# Editing a minibinder against a DUF1806 family protein

Target, a DUF1806 family protein: MKAIKKEDVQASLETFLNQPVYIHLETTTGSYSAHKDEQNMTVVAYIRNAKVACSRAKITGEGPFRAGLKTEDGWIYAEGLTDYTVDDEGRLLLAGYLPGGKLAISLQISKKPFAV

Starting minibinder: GKKLVEVKIVFIVEHKGKEYYFIFYVWVEAPEDIDDFDVLFTDDFPEKFREALREMLREFRRLFQ

This is the structural model for those sequences.
Amino acid sequence: MKAIKKEDVQASLETFLNQPVYIHLETTTGSYSAHKDEQNMTVVAYIRNAKVACSRAKITGEGPFRAGLKTEDGWIYAEGLTDYTVDDEGRLLLAGYLPGGKLAISLQISKKPFAV
Amino acid sequence: GKKLVEVKIVFIVEHKGKEYYFIFYVWVEAPEDIDDFDVLFTDDFPEKFREALREMLREFRRLFQ
């Protein structure tokens, strides 16, 4: 993966609009806890292989970045994004890392279902 | 001018093979003429989102600890 270049990620996001796509989103909660007690429990919130169509997509910020996708019934939102790649299958892979290199968030978009 | 926009936030959390839904409503300060999608990208939305997420974590902890 490489550091996000906002304009390149925006262009890639736009290649997925107005067609069925598959989304994987996984978030760890450690970076959001305001209290020591809450940091003793890591809750993983995730979406796997969700088939959606998005009419709009946007990435913004100066690092870390925020991304939103407008779905038929609402939005998908991710923040803390730092790195991206487009893989050999044409999937857009976005990631955010905590200090020390731990993965905190992953947002992936594909025209094909993710492998089970 | 500014207005307050009500945003429904839904967290889906998997725990021990079951999905749990946590729903929060937050009020986001936004320009009066804002496009609905652009509410996510206002200066106020990230803190309101993080407040909802912290509340979700407190609620999850109460239910499962």

All structures and binding outcomes here are computer predictions, not measurements.

## Design 1: K3R and L53K

With K3R and L53K, predicted binding is weaker than for the starting sequence, which remains the working design. Binder L53, in helix 2, originally rests against target Y32, while K3 in strand 1 has no lasting contact. The variant cannot be placed reliably. Putting a charge at a hydrophobic contact is a plausible cause, though neither edit is tested alone.

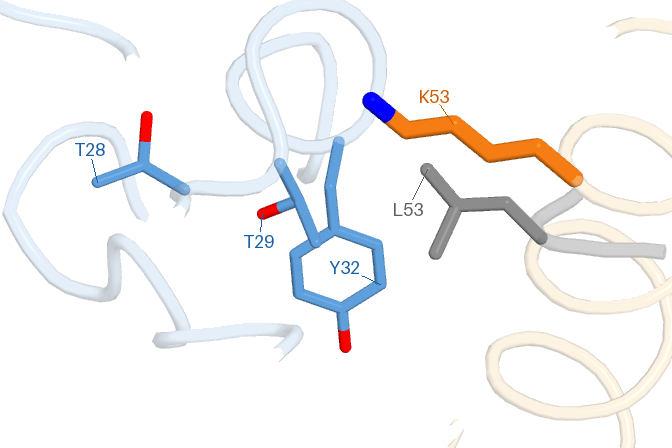
L53K near target T28, T29 and Y32, with the old side chain gray, the new one orange and target residues blue. Only one of the repeated predictions is pictured each time, with dashes for its possible hydrogen bonds; a bond that most other predictions lack is treated as absent in the text.

## Design 2: E14K and L40I

The pair E14K and L40I is predicted to be severely damaging and is dropped. Beforehand, binder E14 in strand 1 lies against target Y46, and L40 in helix 1 touches target W75 and makes a backbone hydrogen bond to R66. No dependable complex emerges, so the charge reversal cannot be separated from the subtler change in branching.

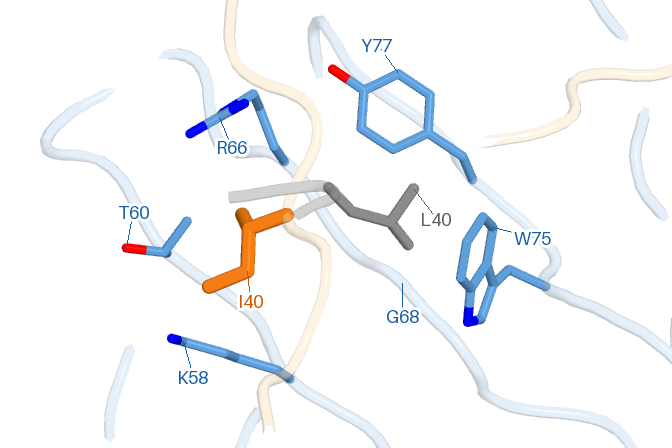
L40I overlaid on the earlier pose, near target R66, W75 and Y77.

## Design 3: L40P and F45L

Combining L40P with F45L underperforms in silico, and neither is kept. Binder P40 retains the leucine's contacts and adds target Y77, which position 45 in helix 2 also still touches. Nearby, binder F37 gains a backbone hydrogen bond to target W75 but loses its packing against G68, L69 and W75. Proline may distort helix 1 enough to unseat that ring.

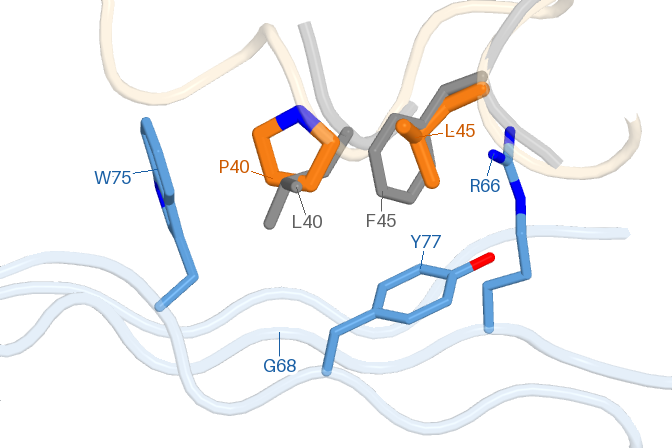
L40P and F45L with target R66, G68, W75 and Y77.

## Design 4: P46Q and F49Y

Together, P46Q and F49Y are favored by the calculation, giving a new working design. In helix 2, binder Q46 keeps the proline's contact with target R66 and adds a hydrogen bond to E79. Binder Y49 meets target Y77 and E79, as phenylalanine did. The new bond, or relief from proline's backbone constraints, may outweigh two losses: binder D38's salt bridge to target R56 and binder L40's backbone bond to target R66.

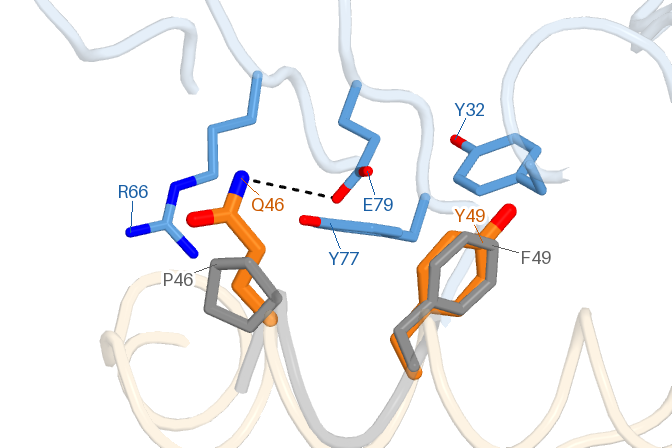
F49Y and P46Q among target Y32, R66, Y77 and E79.

## Design 5: F11V and F41Y

The variant carrying F11V and F41Y is expected to be a weaker binder and is set aside. In helix 1, binder F41 sits against target K58, T60, A67 and G68. Tyrosine hydrogen-bonds to the backbone of K58 and G68, but gives up packing on A67 and G68 and a backbone bond to target R66. Its hydroxyl may keep the ring from lying flat. In strand 1, binder V11 only grazes target A45, while F11 had no stable contact.

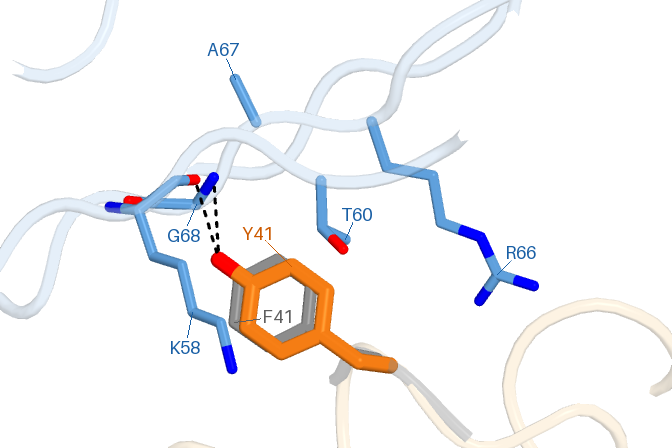
F41Y beside target K58, T60, R66, A67 and G68.

## Design 6: L40I, R54E and L57E

Predicted binding is stronger with L40I, R54E and L57E, and all three enter the working design. Binder I40 reaches target Y77 as well as W75, and binder V13 picks up target A45. In helix 2, E57 touches target T29 as leucine did, while E54 gives up the arginine's packing and hydrogen bond with target Y32. The added nonpolar contacts may compensate. Since isoleucine is acceptable here, E14K becomes the likelier problem in design 2.

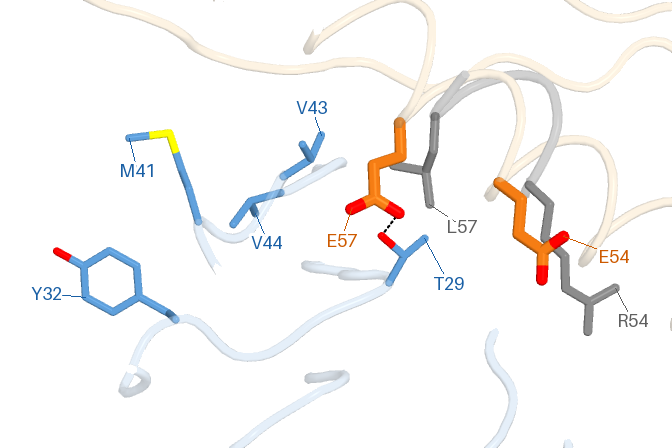
L57E and R54E with target T29, Y32, M41 and V43.

## Design 7: A30V and Q46R

A30V with Q46R is disfavored by the calculation, so the working design stands. Binder Q46 hydrogen-bonds to target E79; arginine loses that bond and brings a positive charge close to target R66. Repulsion and the missing bond are reasonable explanations, especially as position 30, in strand 2, has no persistent target contact with either side chain.

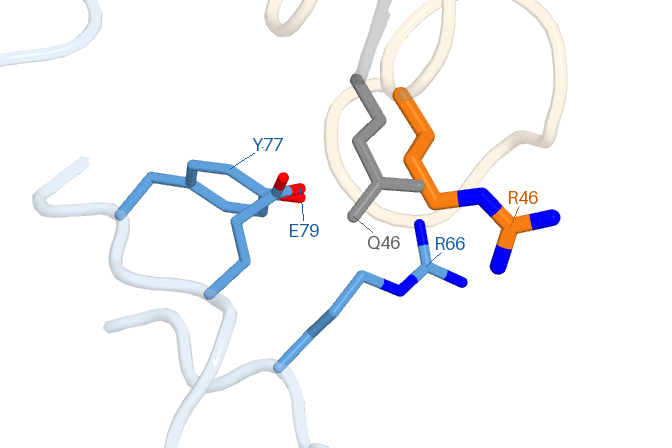
Q46R alongside target R66, Y77 and E79.

## Design 8: E14K and D38E

Introducing E14K and D38E makes predicted binding much weaker, and both are discarded. In the working design, binder E14 forms a salt bridge with target R48, and D38 in helix 1 forms one with target K58. The variant's placement is uncertain, but D38E preserves its charge whereas lysine at 14 would face an arginine. Both designs containing E14K fare very poorly, which points to the charge reversal.

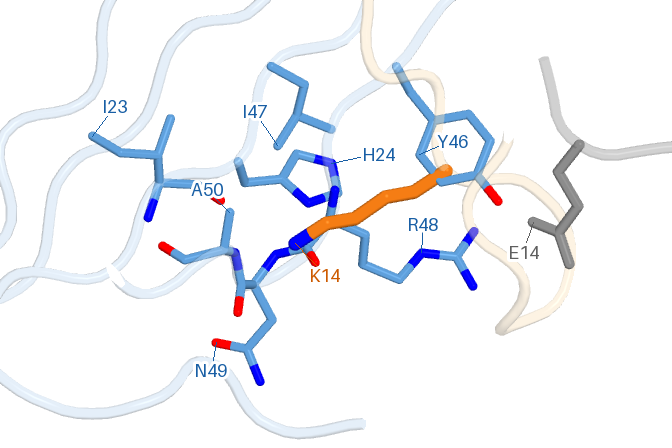
E14K overlaid on the earlier pose, near target Y46 and R48.

## Design 9: Q46V and R61E

Q46V plus R61E underperforms badly in silico and is not retained. Both edits remove hydrogen-bond donors from helix 2: binder Q46 bonds to target E79, and R61 to the backbone of target M41. Neither valine nor glutamate can supply those side-chain bonds, and valine also suits helices poorly. Without a trustworthy modelled complex, each edit's share is unknown.

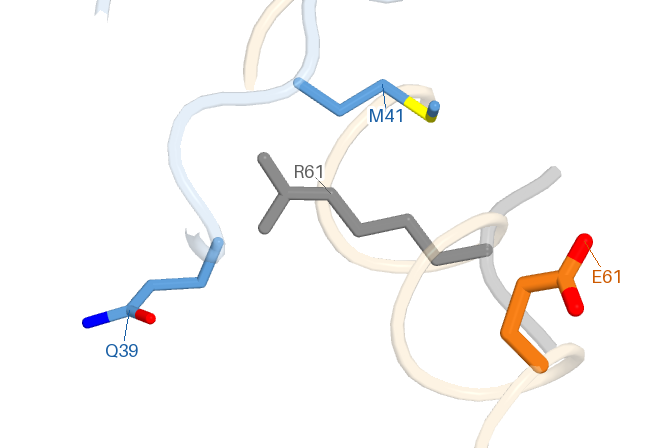
R61E overlaid on the earlier pose, near target Q39 and M41.

## Design 10: R50M and M56L

The combination of R50M and M56L is predicted to be advantageous and becomes the working design. In helix 2, binder L56 keeps the methionine's contact with target V43 and adds T29. Binder M50 stays against target E79 without the arginine's salt bridge, and binder I12 gains packing on target Y46. Closer nonpolar fit may matter more here than the lost charge pair, though neither edit can be credited alone.

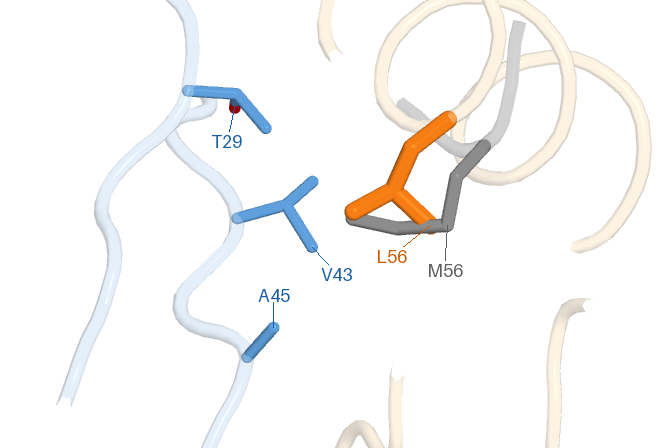
M56L next to target T29, V43 and A45.

## Design 11: F45Y, Y49I and L53S

The calculation disfavors F45Y, Y49I and L53S as a set, and none carries forward. Binder Y45 still meets target Y77, but I49 trades target E79 for Y32, and S53 trades target T27 for Y32. Binder Q46 and M50 also stop packing against target E79. The smaller side chains may let helix 2 settle toward Y32 at the expense of better contacts.

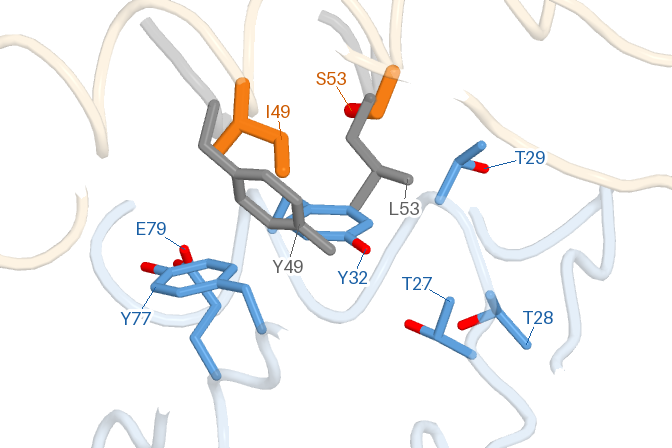
Y49I and L53S with target T27, T29, Y32, Y77 and E79.

## Design 12: E19Y and I40W

E19Y and I40W yield what is expected to be a far weaker binder, leaving the working design unchanged. Binder E19, in strand 2, hydrogen-bonds to target Y46, while I40 fits against target W75 and Y77. Tryptophan could crowd those rings, and tyrosine could disrupt the bond, but there is no reliable structure to check either idea.

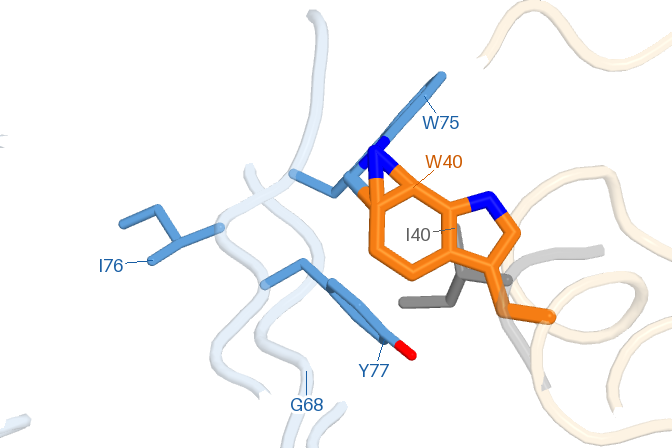
I40W near target G68, W75 and Y77.

## Design 13: I12F and F60W

Making I12F and F60W together is predicted to be highly damaging, so both are left out. Binder I12 pairs backbone to backbone with target Y46, as neighboring strands do, and F60 in helix 2 covers target M41 and V43. Extra bulk might obstruct either site, although the variant has no credible bound arrangement to show it.

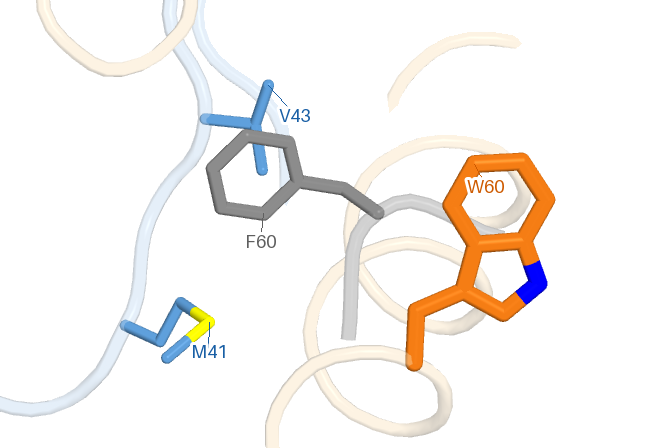
F60W overlaid on the earlier pose, beside target M41 and V43.

## Design 14: D38E, F41T and L56V

With D38E, F41T and L56V, predicted binding is far weaker, and the edits are dropped. Binder T41 no longer reaches target A67 and G68, while V56 loses target T29 and only brushes V43. Binder E38 adds a salt bridge to target R56 alongside the one to K58. The extra charge pair apparently cannot make up for shrinking two hydrophobic side chains.

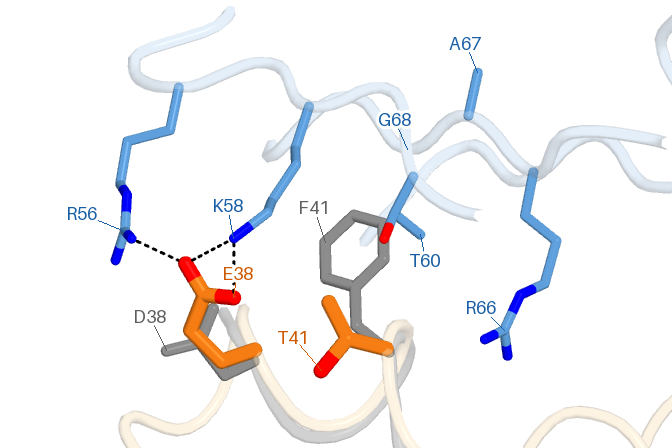
F41T and D38E among target R56, K58, T60, A67 and G68.

## Design 15: A52S and L53K

A52S with L53K is strongly disfavored by the calculation and is not adopted. Binder L53 now lies against target T27 and T29, whereas its helix 2 neighbor A52 makes no regular contact. As in design 1, the variant cannot be positioned with confidence. The repeat suggests that lysine is costly to bury here, though serine may also weaken the helix.

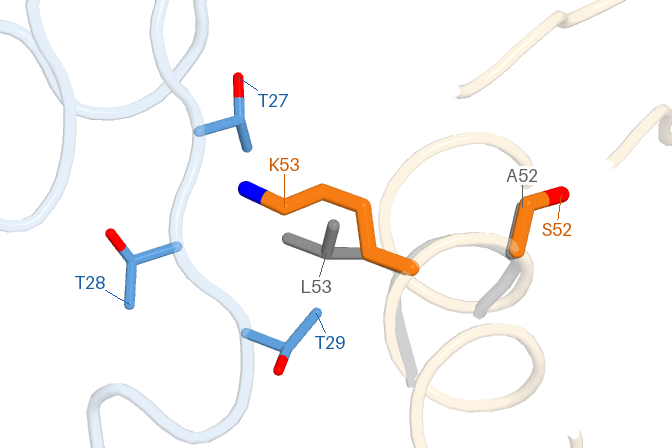
L53K and A52S overlaid on the earlier pose, near target T27, T28 and T29.

## Design 16: D36N and E57A

The design with D36N and E57A underperforms by a wide margin in silico and is discarded. In helix 1, neutral N36 loses the aspartate's salt bridge to target K70, and binder A57 loses contact with target T29. The binder also shifts on the target, suggesting that one or both contacts help hold it in place.

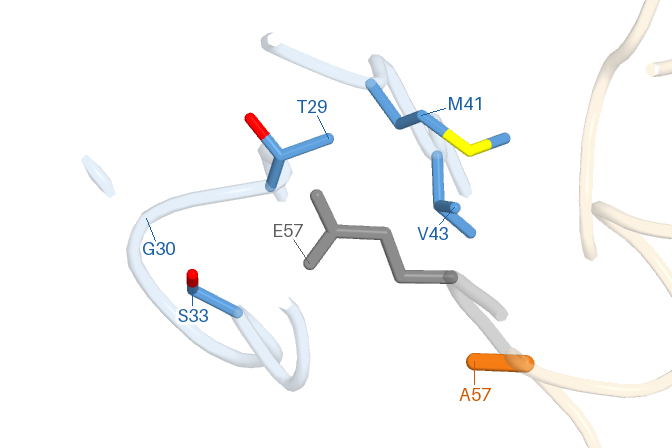
E57A with target T29, G30, S33, M41 and V43.

## Design 17: F37I and E57R

F37I and E57R are jointly predicted to be very damaging, and neither is kept. Binder F37 spans target R56, A57, K58, G68, L69, K70 and W75; isoleucine retains only R56, L69 and K70. Salt bridges from binder D36 to target K70 and from binder D43 to target R66 also disappear. Binder R57 still touches target T29, so losing the broad, flat ring seems the likelier cause.

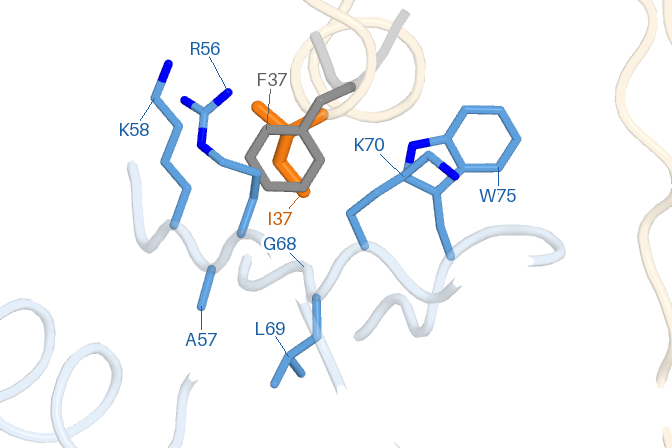
F37I among target R56, K58, G68, L69, K70 and W75.

## The overall best design

Design 10 is the best of the series, with far stronger predicted binding than the start. It carries L40I, P46Q, F49Y, R50M, R54E, M56L and L57E.

Final sequence: GKKLVEVKIVFIVEHKGKEYYFIFYVWVEAPEDIDDFDVIFTDDFQEKYMEALEELEREFRRLFQ

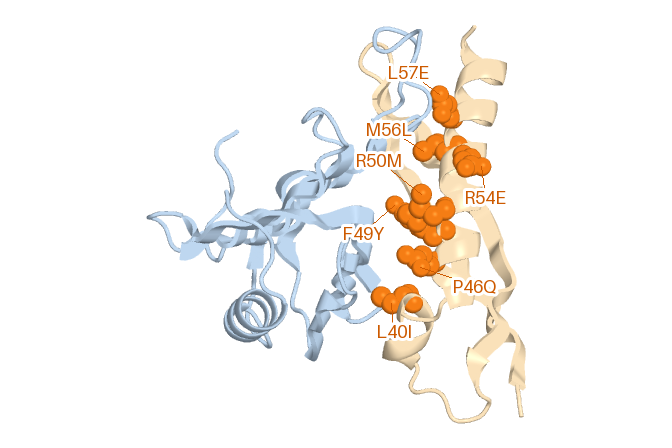
The whole final complex, with the target pale blue, the binder pale orange and side chains that differ from the start as orange spheres.

## What this target wants from a binder

Because edits always come in groups, preferences at single positions are inferences. In helix 1, the predictions favor phenylalanines at 37 and 41, lying across the target strands around K58 and G68, and a medium-sized aliphatic residue at 40 against target W75 and Y77. Acidic residues at binder 35, 36, 38 and 43 complement target R56, K70, K58 and R66, respectively.

Along helix 2, they favor aromatic rings at 45 and 49 against target Y77, and a neutral hydrogen-bond donor at 46 between target R66 and E79. Leucines at 53 and 56 and phenylalanine at 60 cover target T27, T29, M41 and V43. In strand 1, the favored arrangement pairs the backbone of binder I12 with target Y46 and keeps an acid at 14 for target R48.

The predictions argue against positive charge at binder 14, 46 or 53, proline at 40, and smaller side chains at 37 or 41. Added bulk at 12, 40 or 60 is also suspect, as is a new polar contact gained at the expense of ring packing.